Researcher: The target is a Bacillus protein known as group-specific protein, or possibly one domain of it.

Target sequence: MNFILHGSKYTVLASVFDSFQGREKEFNWLITDMENVAHQEEKLIRDYPKMSHPIVWIAGEDLSNLVKKYNPQFIWGVLSAFDKSINIDINNLLVEPYANGNEGLWVPSPNIQHPQAKLEIVCWDSYVTLFFSKDEDIDDKFQDYFKSAKKLDF

Starting design, a 93-residue minibinder: MTVEEKTIEKILSIALEIMEDMHKKGVDLGSVKGFMALAFPVSKLFNKLFSEAQKELKSSGKKLLSEDTIRLARKERAEKFEKLYEDFLKANQ

Co-folded model of the target and the binder:
């Protein structure tokens, strides 16, 4: 199922990951088209040097921890989740998901951009979060946590 | 006020006009479809007006806004737009 959350508090992603009840740690994550703001940006980059690069391949455990500790707000970004058995070569991406300027997100049936991803979180312009999921258990968890979340269907 | 603060205020004023126009045309701004139709133009408005502000600064020989200033301004505009949108929905339920 696919969802939309409206509000700048959701592009910090701490509550989105809380809704997954730790399931985000089961994946490795590709982050593309990233622009973020963090109060402790220098400490964030020191602890997670990968976050200084335009394309990030990061374990779900590390991503969950940095989001909780440093609360970066994603002005732009697509966070694509992959089963741990899948290896993504960030130097040779066949698909590079993007949010900024992507008109394909604003059509009646938008989809996950990376064909191998199980989940995608789109942080759009600081105040919109789109969530695309192929995992029914995560769908249930997300809906239970976010009673105000609306299905992305227009 | 700073250039970025003035630009944010202009963006919010125009965004309110867009919401008022959509509401008059019968668009349910609280619906997914209505919100999605609003979100994209408001994002474009930020880019347009900050580009115009940078051009004006350059042509006046003034210091350009830094990338960090623009990044923080986008965040501030988003927070203020969120409140404007929520207040609009409450006033027009």
């Amino acid at each position: 199922m696919n969802f939309i959350l409206h509000g700048s508090k959701y592009t910090v992603l701490a509550s989105v990951f809380d809704s997954f009840q730790g399931r985000e740690k089961e994946f490795n994550w590709l982050i593309t088209d990233m622009e973020n703001v963090a109060h402790q940006e220098e400490k964030l980059i020191r602890d997670y040097p990968k976050m200084s690069h335009p394309i990030v391949w990061i374990a779900g455990e590390d991503l969950s921890n940095l989001v909780k500790k440093y609360n970066p707000q994603f002005i732009w970004g697509v966070l694509s989740a992959f089963d741990k058995s899948i290896n993504i070569d960030i130097n040779n991406l066949l698909v590079e998901p993007y949010a900024n300027g992507n008109e394909g997100l604003w059509v009646p049936s938008p989809n996950i951009q990376h064909p191998q991803a199980k989940l995608e979180i789109v942080c759009w312009d600081s105040y919109v979060t789109l969530f695309f999921s192929k995992d029914e258990d995560i769908d249930d968890k997300f809906q239970d946590y976010f009673k105000s979340a609306k299905k992305l269907d227009f | 006020m700073t250039v970025e603060e003035k630009t944010i205020e202009k963006i919010l004023s125009i965004a309110l006009e867009i919401m008022e126009d959509m509401h008059k045309k019968g668009v349910d701004l609280g619906s997914v479809k209505g919100f999605m139709a609003l979100a994209f133009p408001v994002s474009k408005l930020f880019n347009k007006l900050f580009s115009e502000a940078q051009k004006e600064l350059k042509s006046s020989g003034k210091k350009l806004l830094s990338e960090d200033t623009i990044r923080l301004a986008r965040k501030e505009r988003a927070e203020k737009f969120e409140k404007l949108y929520e207040d609009f929905l409450k006033a027009n339920q």

What is the site like?

Modeller: The binder's second and third helices lie across target strands, loops and short helical stretches. The target offers aromatic side chains such as W106, W124 and Y127, alongside polar ones such as H6, E35 and D125. All structures and outcomes here are computed predictions, with no experimental check.

Researcher: What does A78G do in the binder's third helix?

Modeller: It is predicted to be helpful and becomes the running best. Alanine rested against target Y127, whereas glycine only grazes that loop. Binder R77 gains a hydrogen bond to the target's D125 backbone, although binder S43 loses its bond to D125. Removing the methyl group may let the helix settle closer.

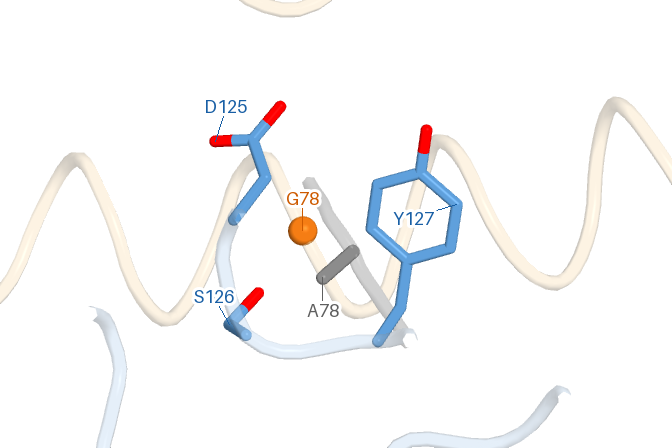
A78G beside target D125, S126 and Y127, with the old side chain gray, the new one orange and target residues blue. Dashes in these pictures mark polar contacts in a single prediction; a bond that most other predictions lack is treated as absent in the text.

Researcher: And G30H, in a binder loop?

Modeller: Predicted affinity decreases. The backbone hydrogen bond to target K150 survives, but histidine adds no contact, and binder F40 loses target G101 and N102. The loop may need glycine's flexibility, though the contacts don't establish that.

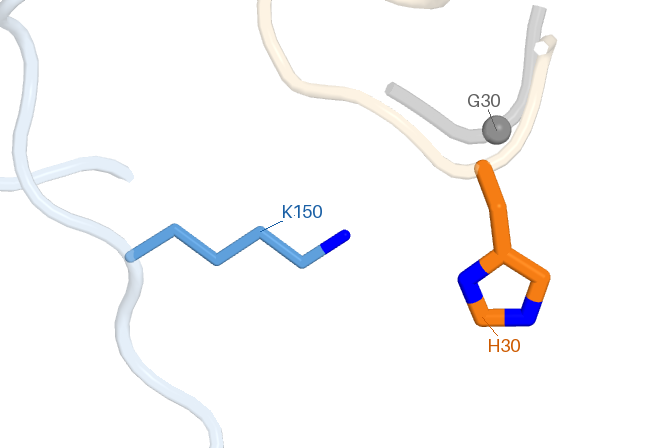
G30H with target K150.

Researcher: How about R71F, in the third helix?

Modeller: That substitution is predicted to be harmful. Arginine hydrogen-bonded to the target's N36 backbone and formed a salt bridge with E41. Phenylalanine still lies against target E35 and I75 but can make neither polar link, which probably suits this acidic patch poorly.

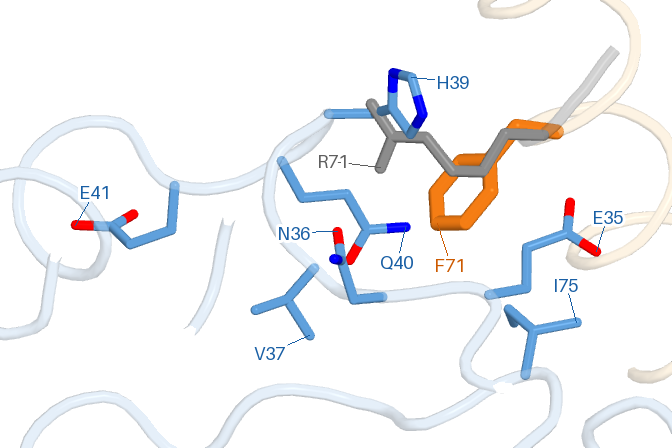
R71F among target E35, N36, V37, E41 and I75.

Researcher: What about R77F, further along that helix?

Modeller: Predicted affinity decreases sharply. Arginine held target D125 through a salt bridge and a backbone hydrogen bond, while the ring hardly reaches it. The aspartate seems to need a positive partner here.

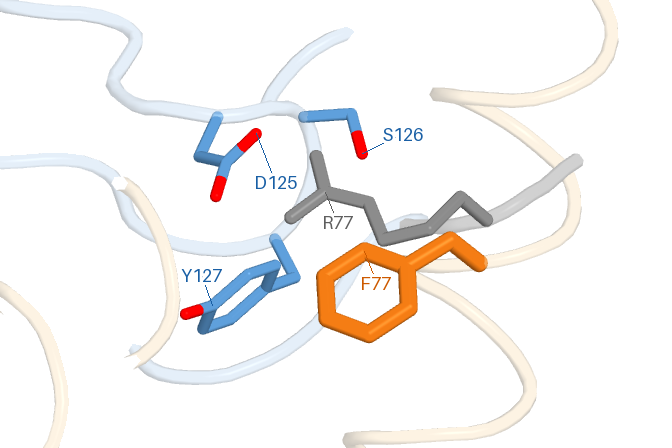
R77F near target D125, S126 and Y127.

Researcher: Back at binder position 71, what does R71K do?

Modeller: Predicted affinity increases, so this mutant is the new running best. Lysine gives up the salt bridge to target E41 but keeps the N36 backbone bond and the packing against E35, V37 and I75. Binder R74 also gains a backbone hydrogen bond with target S126. Taken with the phenylalanine result, this suggests that a flexible, positive hydrogen-bond donor matters more than reaching E41.

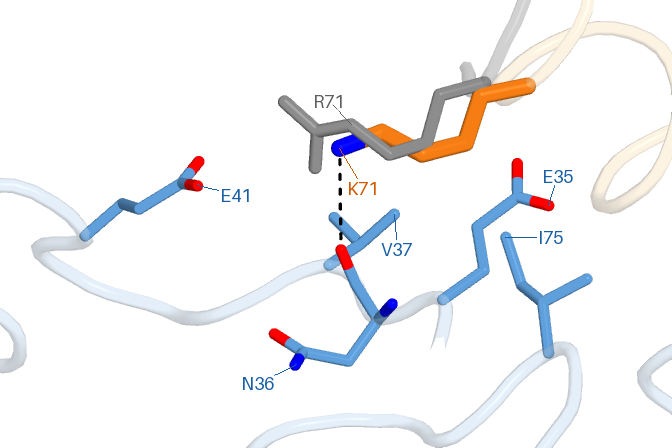
R71K with target E35, N36, V37, E41 and I75.

Researcher: And Y85Q, near the end of the third helix?

Modeller: It is predicted to be helpful and joins A78G and R71K in the running best. Tyrosine simply leaned on target H6; glutamine also hydrogen-bonds to it. Binder A39 gains packing and a backbone bond with target W124, while binder F35 loses target I4, Y127 and V128. The slimmer amide may both suit the histidine and let the second helix reseat.

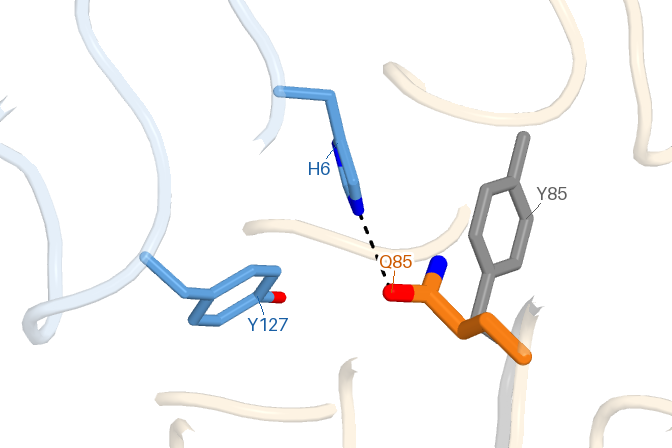
Y85Q beside target H6 and Y127.

Researcher: What happens with K75V in the same helix?

Modeller: The substitution is predicted to be harmless, but brings no gain and isn't kept. Valine retains contact with target I75 and loses lysine's hydrogen bond to target Q73, so that bond appears dispensable.

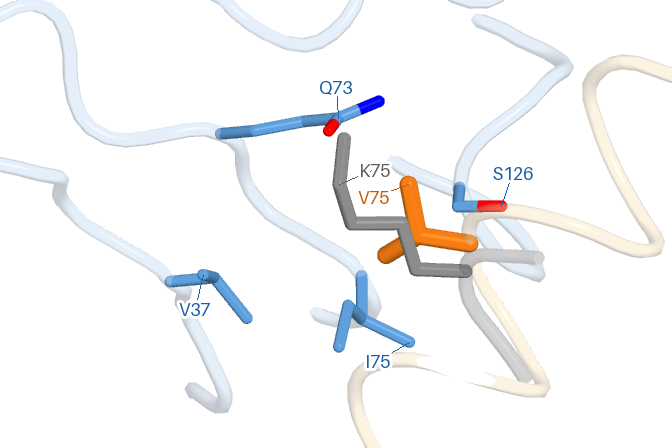
K75V near target V37, Q73, I75 and S126.

Researcher: In the second helix, how does F40T fare?

Modeller: It is predicted to be very harmful. Phenylalanine covered target G101, N102, E103, W106 and W124, while threonine makes only glancing contact. Neighbouring binder A39 also loses its backbone bond to W124. A small polar group probably leaves this aromatic patch underfilled.

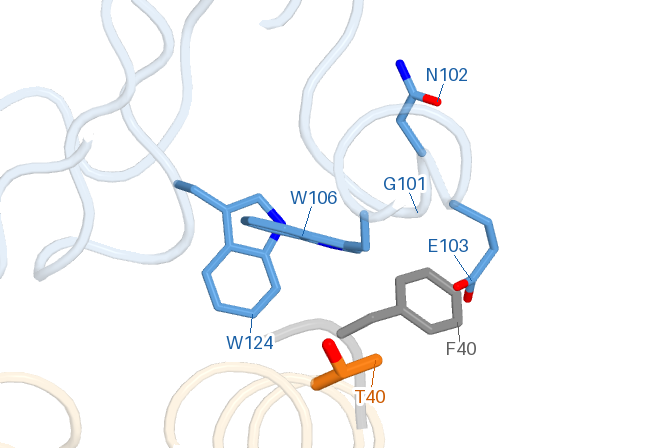
F40T with target G101, N102, E103, W106 and W124.

Researcher: And F40K?

Modeller: Here predicted affinity decreases, though less steeply. Lysine reaches target W106 and forms a salt bridge with E103, but misses G101, N102 and W124. Its length and charge seem to replace only part of what the broad ring supplies, so F40 stays.

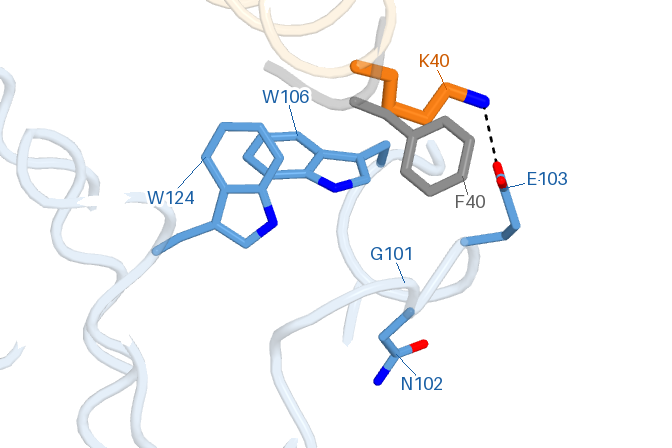
F40K with target G101, N102, E103, W106 and W124.

Researcher: What does R77E do to the binder?

Modeller: A large decrease in predicted affinity follows. Arginine's links to target D125 give way to a negative charge close to that aspartate, and binder R74 loses its own salt bridge there. Repulsion probably compounds the loss of attraction already seen with phenylalanine.

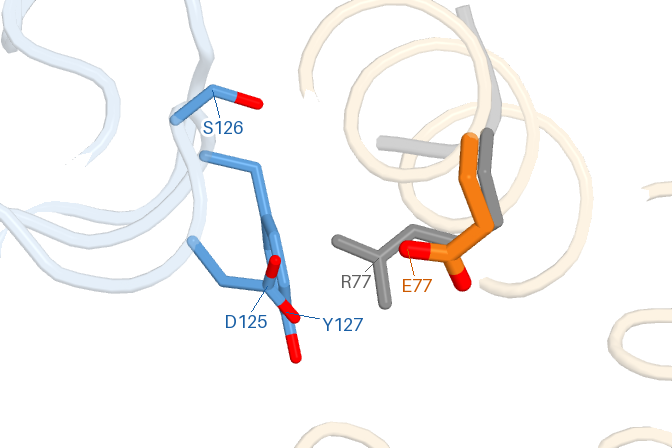
R77E near target D125, S126 and Y127.

Researcher: How about R74W, one turn away?

Modeller: This mutant is predicted to be harmful. Tryptophan preserves the packing against target I75, W76 and D125, but the D125 salt bridge and the S126 backbone bond disappear. Binder R77 loses its bond to the D125 backbone too. Packing alone apparently cannot replace arginine's polar links.

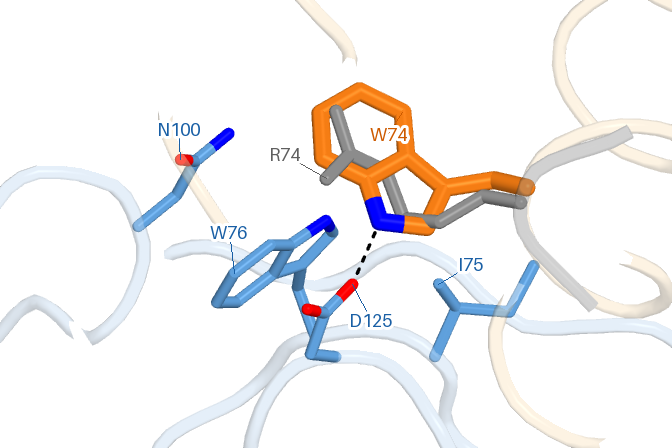
R74W among target I75, W76, N100 and D125.

Researcher: And I18M, in the binder's first helix?

Modeller: Predicted affinity is essentially unchanged, and the running best stands. Neither side chain makes lasting contact with the target, and both are hydrophobic, which may explain the indifference.

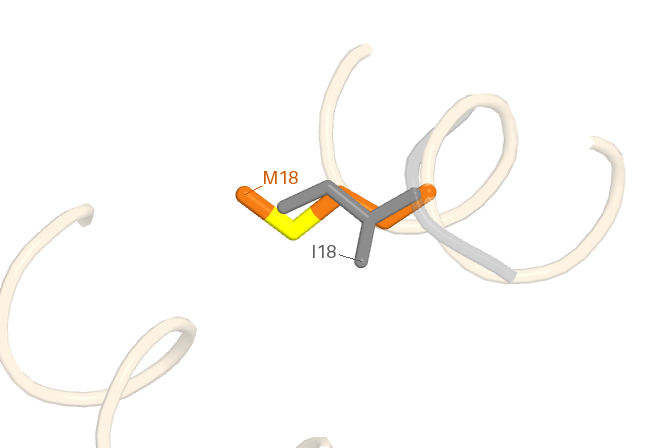
I18M, with no target residue near enough to draw.

Researcher: What about E79N, in the third helix?

Modeller: It is predicted to be harmless, with no clear benefit, and is not carried forward. Glutamate only brushed target S8, whereas asparagine hydrogen-bonds to it; meanwhile binder R74 loses packing against target D125. A new hydrogen bond may earn little if it merely replaces one to water.

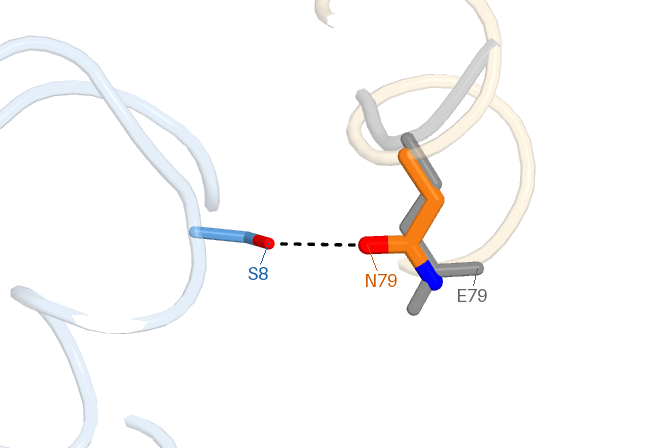
E79N beside target S8.

Researcher: Returning to binder position 85, what does Q85W do?

Modeller: Predicted affinity decreases greatly. Tryptophan touches target H6 but lacks glutamine's hydrogen bond. Binder A39 loses its backbone bond to target W124, and binder F40 loses target G101 and N102. As with the original tyrosine, a bulky ring seems to seat the binder less well.

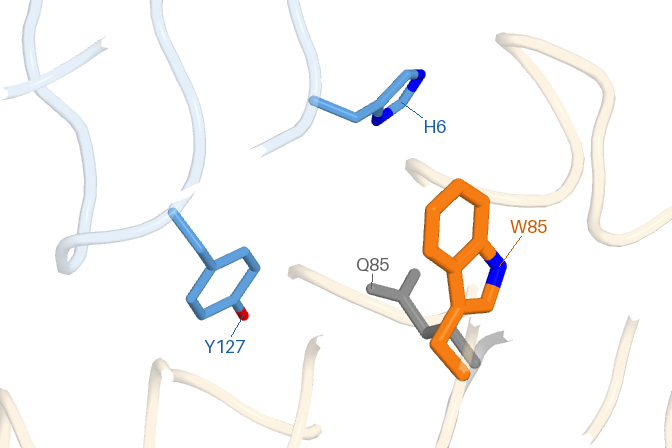
Q85W beside target H6 and Y127.

Researcher: And M36W, in the second helix?

Modeller: That is predicted to be strongly harmful. Tryptophan keeps methionine's contacts with target W106, L152 and F154, and adds I4 and L130. Yet binder A39 and F40 suffer the same losses as with Q85W. The rigid ring may wedge the helix out of place despite touching more of the target.

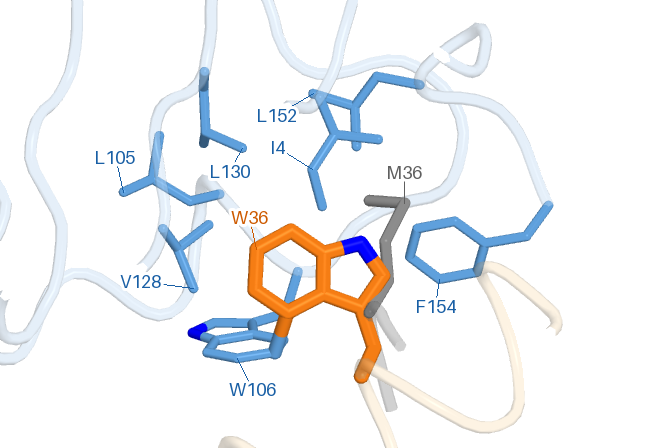
M36W among target I4, W106, L130, L152 and F154.

Researcher: Which design comes out best overall?

Modeller: The one carrying A78G, R71K and Y85Q. Its predicted affinity is far higher than the starting design's, and its interface is modelled with confidence.

Final design: MTVEEKTIEKILSIALEIMEDMHKKGVDLGSVKGFMALAFPVSKLFNKLFSEAQKELKSSGKKLLSEDTIKLARKERGEKFEKLQEDFLKANQ

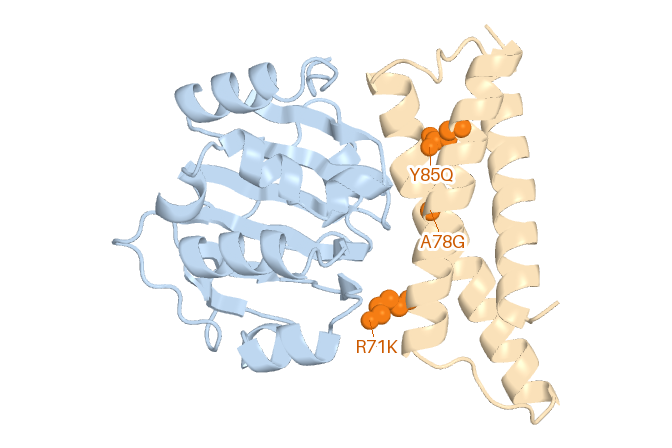
The final complex, with the target pale blue, the binder pale orange and side chains that differ from the start as orange spheres.

Researcher: What does this target want from a binder?

Modeller: On the second helix, the predictions favor a broad aromatic ring at binder position 40 against target W106 and W124, and flexible methionine at 36 against W106, L152 and F154. On the third, they favor arginines at 74 and 77 for target D125, lysine at 71 for the target's N36 backbone, and glutamine at 85 for target H6. Glycine is preferred at binder positions 30 and 78, while 18, 75 and 79 tolerate the substitutions tried.

The predictions argue against a negative charge facing target D125, a small or charged replacement for binder F40, and bulky rings at binder positions 36, 71, 74, 77 and 85. Extra contacts are no guarantee of improvement, particularly when they come at the expense of those around target W124 and D125.